# Redesigning a minibinder against a Chloroflexota ester cyclase

The target is an ester cyclase from Chloroflexota.

Target sequence: MRRGDFNKKNVDALGDFLAEDIVDHNPPPNVEPGIAGIKVMFREFFAAFPDMSVQVDDLIAEGDKVVMRVTTTGTHQGDFMGIAATGKKVSFGEIHILRIADGKMAEHWGVEDQMGMMQQLGVIPS

Starting binder: MKKLKKVNPPEVLRAIARYVRRKNKRPTREVIREALVENGFDVSEFDKDPEFLIGNLAMFGLLV

Predicted starting complex, target first:
Amino acid sequence: MRRGDFNKKNVDALGDFLAEDIVDHNPPPNVEPGIAGIKVMFREFFAAFPDMSVQVDDLIAEGDKVVMRVTTTGTHQGDFMGIAATGKKVSFGEIHILRIADGKMAEHWGVEDQMGMMQQLGVIPS
Amino acid sequence: MKKLKKVNPPEVLRAIARYVRRKNKRPTREVIREALVENGFDVSEFDKDPEFLIGNLAMFGLLV
Repeated sequence: MRRGDFNKKNVDALGDFLAEDIVDHNPPPNVEPGIAGIKVMFREFFAAFPDMSVQVDDLIAEGDKVVMRVTTTGTHQGDFMGIAATGKKVSFGEIHILRIADGKMAEHWGVEDQMGMMQQLGVIPS
Repeated sequence: MKKLKKVNPPEVLRAIARYVRRKNKRPTREVIREALVENGFDVSEFDKDPEFLIGNLAMFGLLV
């Protein structure tokens, strides 16, 4: 299975594991709230970075929350945040906090090293 | 044995996280495999492509 096909299937199945009233505390700008907006966001991201790969650097569970620290890599091959494809590779860190309730993700907090990513794309100075 | 694709991915991720923390280990490929085995999961699909499956579980956490 190609990585691009896998990413599409994961986005399509997303609604099975997100709470219907999920709260994202760090939503991207101009995204519809809830599951529908989350799906659109990931479809756009995977279109821009079709070879996206995620490496788990740390996992912490406490109570009903899981904290993930990951390194995301990909090649910029499509429009992303108004930036035309650069062909450049990126590697950037992310930290996400997920609250799990009744087998579903009920809340999300997240931060990404967006400055590092933009520097690697050549959009801002290193 | 539980197949990874037949169980709730958020709960699988939570089980791995709890194992990693309890054993005071980093979530390397081998440690994640240990967590899956301890929690009764069939690791045959993991063994075929560990990096892809680990990426899938992590991406599921990022799909939020």

All structures and outcomes here are computed predictions, not measurements.

## 1. R18Y/L63E

R18Y/L63E is predicted to be neutral, so the starting binder remains the working design. In the binder's tail, Glu63 gives up leucine's contacts with target Leu14 and Phe42 and sits near the like-charged target Asp24. The binder shifts, and new contacts with target Glu94 and His108 may compensate. In helix 1, binder Tyr18 rests against target Ala61.

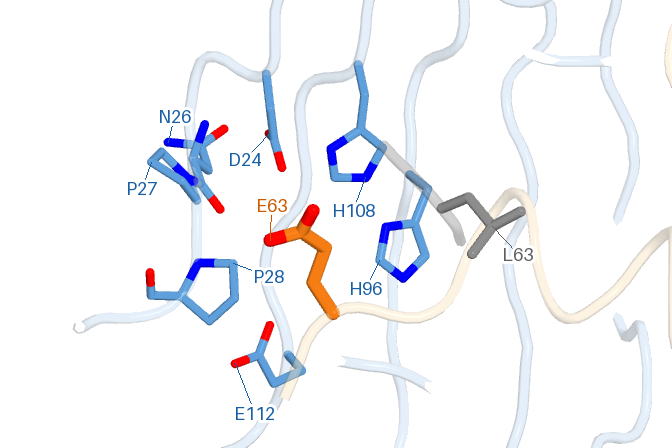
L63E near target Asp24, His96 and His108, with the old binder laid onto the new pose (old side chain gray, new orange, target blue). Only one of the repeated predictions is pictured each time, with dashes for its possible hydrogen bonds; the discussion ignores those that don't recur across predictions.

## 2. R18Y/F52L

R18Y/F52L comes out level in the prediction and is not kept. Binder Tyr18 hydrogen-bonds to the backbone of target Gly63, which arginine only grazed, while binder Leu52 in helix 4 loses phenylalanine's contact with target Phe6. The effects may cancel, or both may be small.

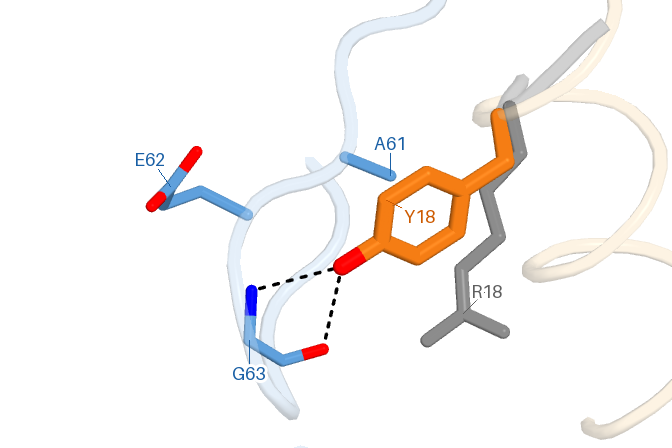
R18Y beside target Ala61, Glu62 and Gly63.

## 3. E11A/I16E

With E11A/I16E, predicted binding is far weaker, and the pair is dropped. Binder Glu11 lay against target Gly103, and binder Ile16 against target Leu59. The variant cannot be placed reliably, so its contacts are unknown, but putting a carboxylate against leucine is a plausible cost.

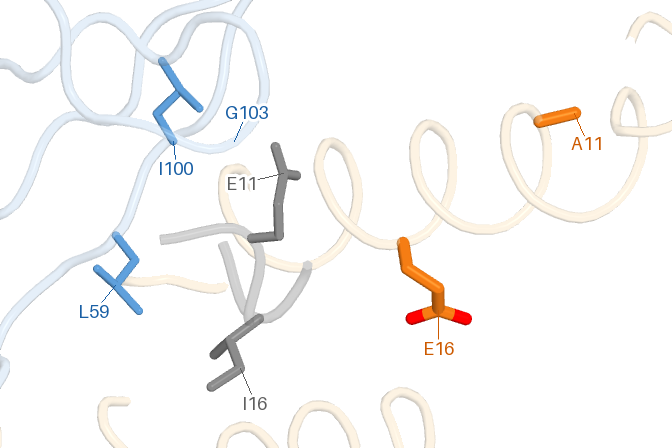
I16E and E11A laid onto the earlier pose, near target Leu59, Ile100 and Gly103.

## 4. V20K/L62S

V20K/L62S comes out far ahead in the prediction and becomes the working design. Where valine hardly reached the target, binder Lys20 in helix 1 forms a salt bridge with target Asp58, lies along target Leu59 and hydrogen-bonds to its backbone. In helix 4, binder Ser62 keeps only target His96 from leucine's broad contacts, though a small polar group may suit the nearby target Glu94. Either substitution could carry the gain.

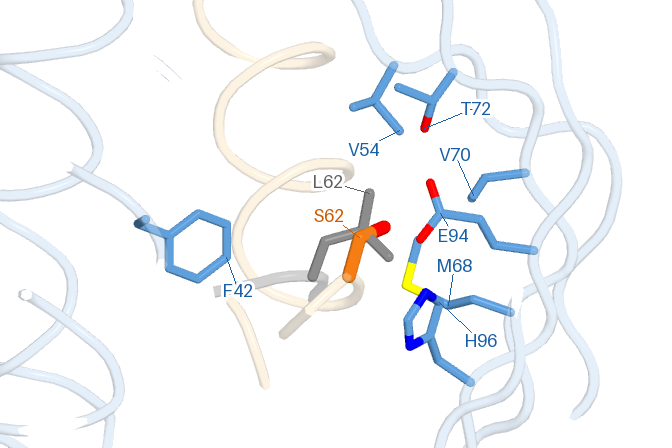
L62S among target Phe42, Val70, Glu94 and His96.

## 5. K20H/F52I

K20H/F52I is predicted to be deleterious and is set aside. Binder His20 holds on to target Leu59 but loses the salt bridge to target Asp58, as expected of a shorter, mostly uncharged side chain. Binder Ile52 also loses target Met1 and Lys9, so charge may be only part of the explanation.

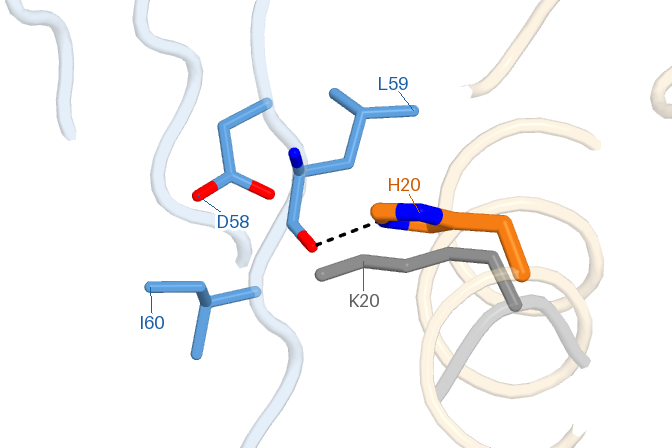
K20H beside target Asp58, Leu59 and Ile60.

## 6. L13M/G55A

Predicted binding is weaker with L13M/G55A, so the working design stands. Binder Met13 retains target Leu59 and Met68 and adds Leu98, while binder position 55 stays marginal. Nearby, binder Met59 trades target Met52 and Val54 for Phe42, which may mean helix 4 sits less well.

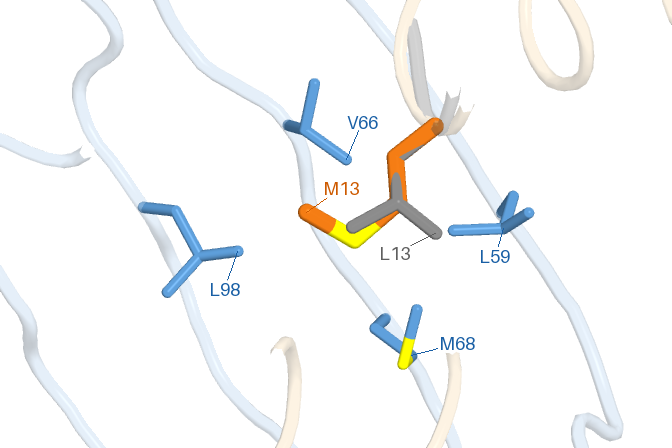
L13M among target Leu59, Val66, Met68 and Leu98.

## 7. L13I/R14A

L13I/R14A falls far behind in the prediction and is discarded. Binder Arg14 lay against target Val66 and Ile100, presumably through its aliphatic stem, and alanine is too short to replace it. Binder Ile13 also exchanges target Leu59 for Val66, so both substitutions may loosen helix 1.

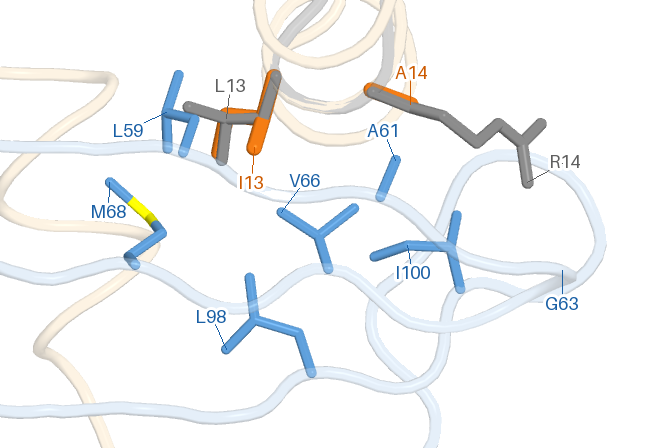
L13I and R14A near target Leu59, Val66, Met68 and Ile100.

## 8. P27L/V64T

P27L/V64T is predicted to be beneficial and is carried forward. Binder Pro27, in a loop, only skimmed the target strand, whereas leucine settles against its Val56, Asp58 and Leu59. That packing may outweigh binder Lys20 losing target Leu59. The binder's terminal Thr64 is loosely engaged, as valine was, though its contribution cannot be separated.

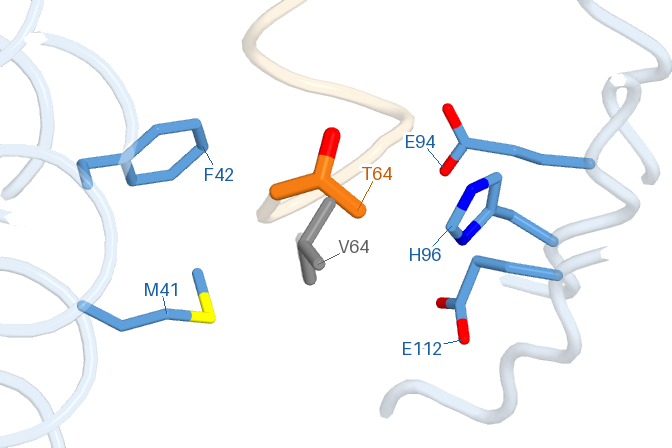
V64T near target Met41, Phe42, Glu94 and Glu112.

## 9. A17P/L57F

For A17P/L57F, predicted binding is far weaker, and neither substitution is kept. No dependable bound arrangement emerges. Binder Ala17 sat against target Leu59, Ile60 and Ala61, and proline, lacking a backbone NH, probably distorts helix 1 there. Binder Leu57 only brushed target Met68, and the effect of enlarging it is unclear.

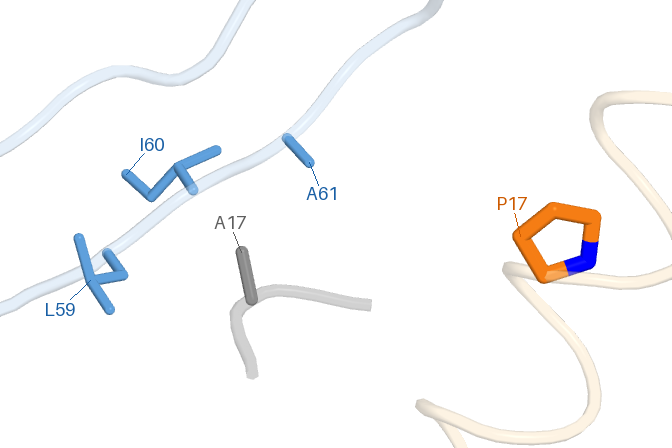
A17P laid onto the earlier pose, beside target Leu59, Ile60 and Ala61.

## 10. R14L/A58G

R14L/A58G comes out ahead in the prediction, giving a new working design. Binder Leu14 keeps target Val66 and Ile100 and adds Asp64, suggesting that this patch needs hydrocarbon more than charge. Binder Gly58 draws away from target Val54, while binder Lys20 and Arg21 gain hydrogen bonds to the target backbone. Helix 1 may sit better as a result of either substitution.

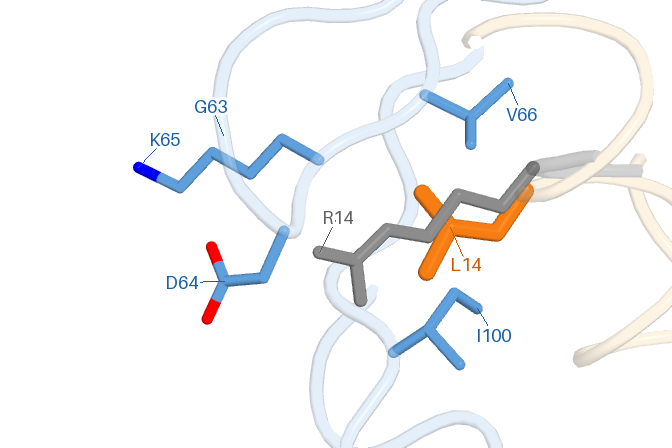
R14L beside target Asp64, Val66 and Ile100.

## 11. S62D/L63Q

S62D/L63Q weakens predicted binding and is dropped. Binder Asp62 still hydrogen-bonds to target His96 but brings negative charge close to target Glu94. Binder Gln63 keeps target Phe42 and gains Met52, but loses Ile38, Met105 and His108. Repulsion and poorer hydrophobic packing are both plausible causes.

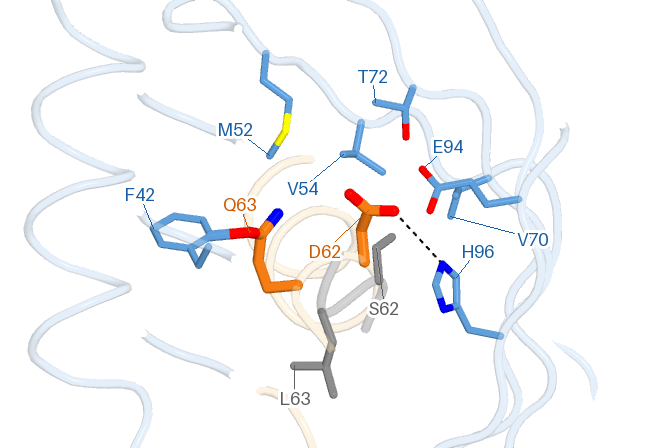
S62D and L63Q among target Phe42, Met52, Glu94 and His96.

## 12. K6P/L63M

The prediction is essentially unchanged by K6P/L63M, and the working design stays. Binder position 6, in a loop, has no lasting target contact either way. Binder Met63 lies against target Phe42 and Phe45, so another nonpolar side chain seems tolerable despite packing differently from leucine.

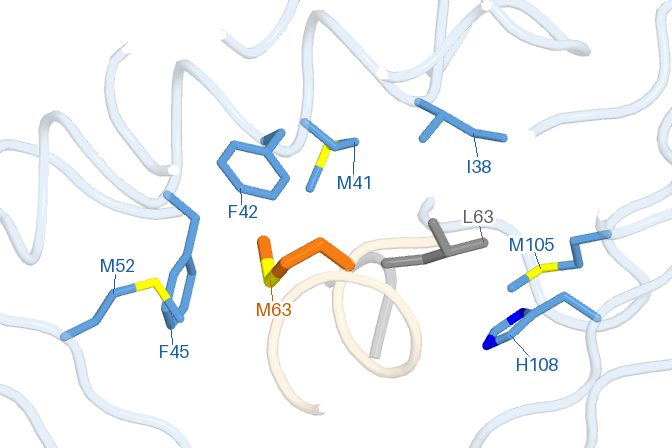
L63M among target Ile38, Phe42, Phe45 and Met105.

## 13. I54L/L63N

I54L/L63N comes out behind in the prediction and is not adopted. Short, polar Asn63 on the binder retains only target Phe42 from leucine's pocket. In helix 4, binder Leu54 slackens isoleucine's contact with target Val56, so lost packing at either site could be responsible.

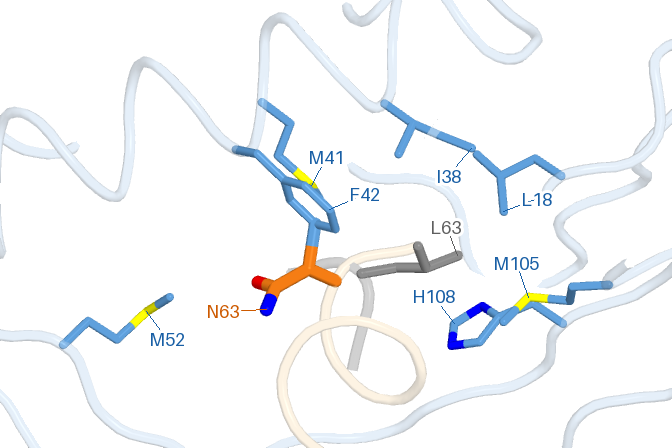
L63N near target Ile38, Phe42, Met105 and His108.

## 14. L13M/L57E

L13M/L57E is predicted to be strongly deleterious and is rejected. The binder shifts, its Met13 leaving target Leu59 for Met68 and Leu98. Binder position 57, formerly near target Met68, now grazes target Arg3 and Asn7. A charge facing that nonpolar surface may drive the movement, although L13M also appears in the setback of design 6.

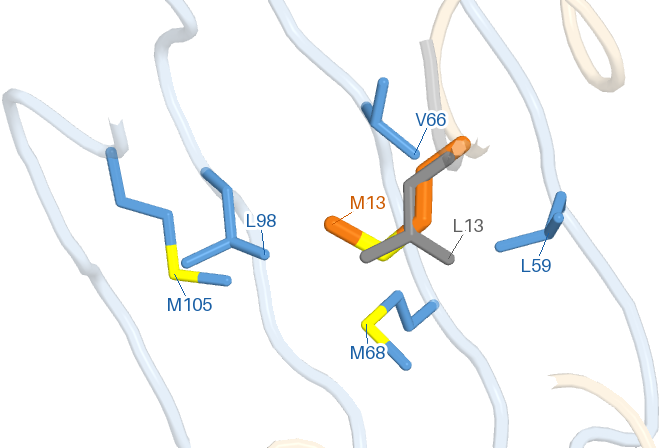
L13M near target Leu59, Met68, Leu98 and Met105.

## 15. K6P/E45D

K6P/E45D makes no appreciable difference to predicted binding and is not carried forward. Binder Pro6 again has no stable target contact, and binder Asp45 in helix 3 only just reaches target Met1 and Arg2, where glutamate had no lasting partner. Both positions appear peripheral.

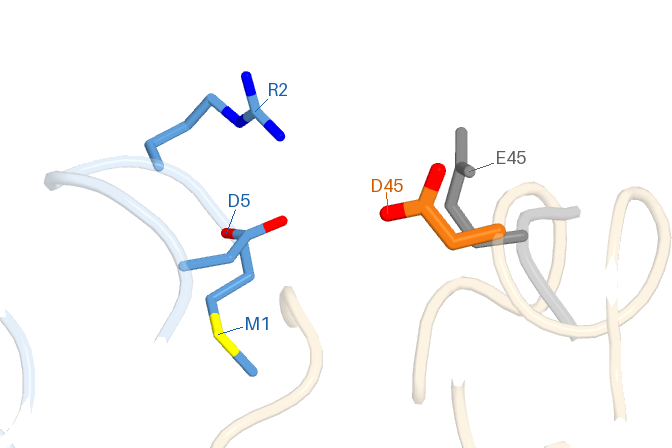
E45D near target Met1, Arg2 and Asp5.

## 16. P10W/E51Q

P10W/E51Q lands far behind in the prediction and is discarded. Binder Trp10 keeps target Phe17 and Ile100 and adds Leu98 and Met105, but binder Glu11, Leu14 and Ala17 lose target Gly103, Asp64 and Val66, respectively. The bulky ring may prop helix 1 away from the surface. Binder position 51 is marginal before and after.

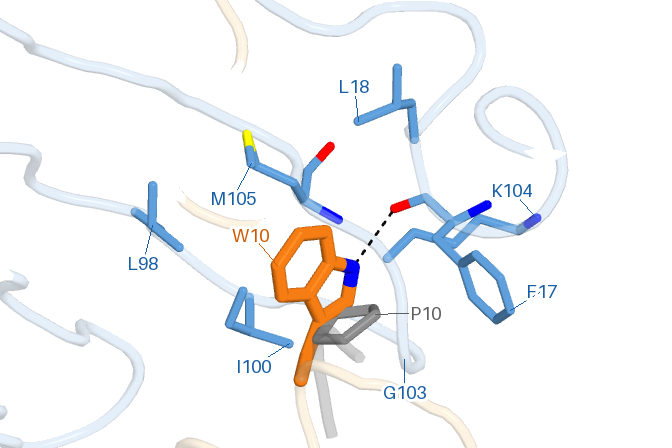
P10W among target Phe17, Leu98, Ile100 and Met105.

## 17. L14V/T64S

Predicted binding is weaker with L14V/T64S, leaving the working design in place. Binder Val14 still meets target Val66 and Ile100 but no longer reaches Asp64. Binder Ser64 loses the hydrogen bond that threonine makes to target Glu112 in the working design. Either trim could account for the decline.

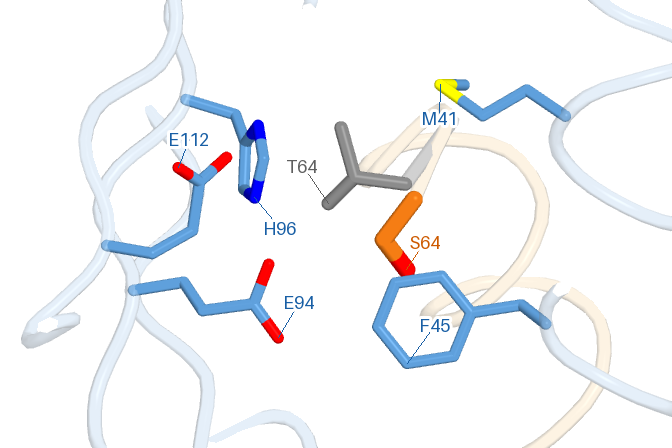
T64S near target Met41, Glu94 and Glu112.

## 18. L14Y/F60L

L14Y/F60L is predicted to be strongly deleterious and is not kept. Binder Phe60 in helix 4 spanned target Leu14, Phe17, Leu18 and Met105, of which leucine retains only the first, probably underfilling this hydrophobic pocket. Binder Tyr14 gains a hydrogen bond to the backbone of target Gly63 but leaves target Asp64 and Ile100, so it may share the blame.

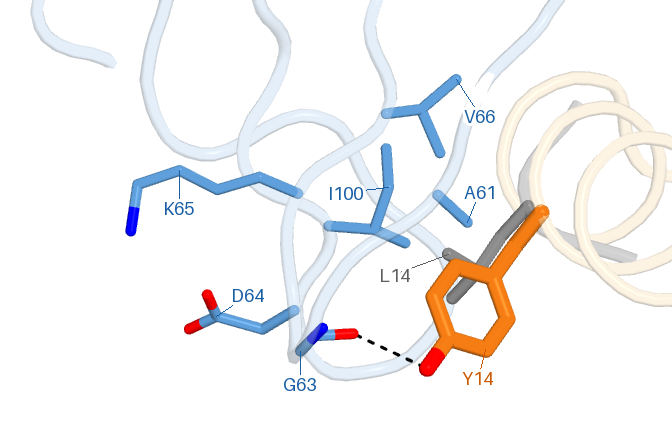
L14Y beside target Ala61, Gly63, Val66 and Ile100.

## The resulting binder and what the target wants

Design 10 is the best overall, carrying R14L/V20K/P27L/A58G/L62S/V64T. Its predicted binding is far stronger than the starting binder's, and its interface is modelled with confidence.

Final sequence: MKKLKKVNPPEVLLAIARYKRRKNKRLTREVIREALVENGFDVSEFDKDPEFLIGNLGMFGSLT

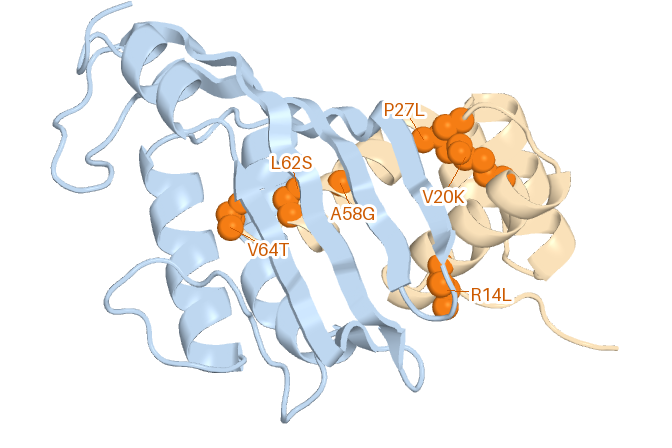
The final complex, with the target pale blue, the binder pale orange and side chains that differ from the start as orange spheres.

Because substitutions come in pairs, preferences at single positions are inferences. Along binder helix 1, the predictions favor compact Pro10 and Ala17, aliphatic Leu13 and Ile16 against target Leu59, and leucine at position 14 against target Val66 and Ile100. They also favor a long, positive side chain at binder position 20 for target Asp58, with binder Leu27 covering the same strand.

In helix 4 and the tail, they favor binder Ile54 against target Val56, an aromatic Phe60 beside target Phe17, and leucine or methionine at binder position 63 against target Phe42. Binder Met59, never varied, covers target Phe46 and Met52. Small, uncharged polar residues suit the remaining sites, with binder Ser62 at target His96 and binder Thr64 at target Glu112.

On the binder, the predictions argue against acidic residues at 16, 57 and 62, proline at 17, large rings at 10 and 14, amides at 63, and side chains smaller than Leu14 or Phe60.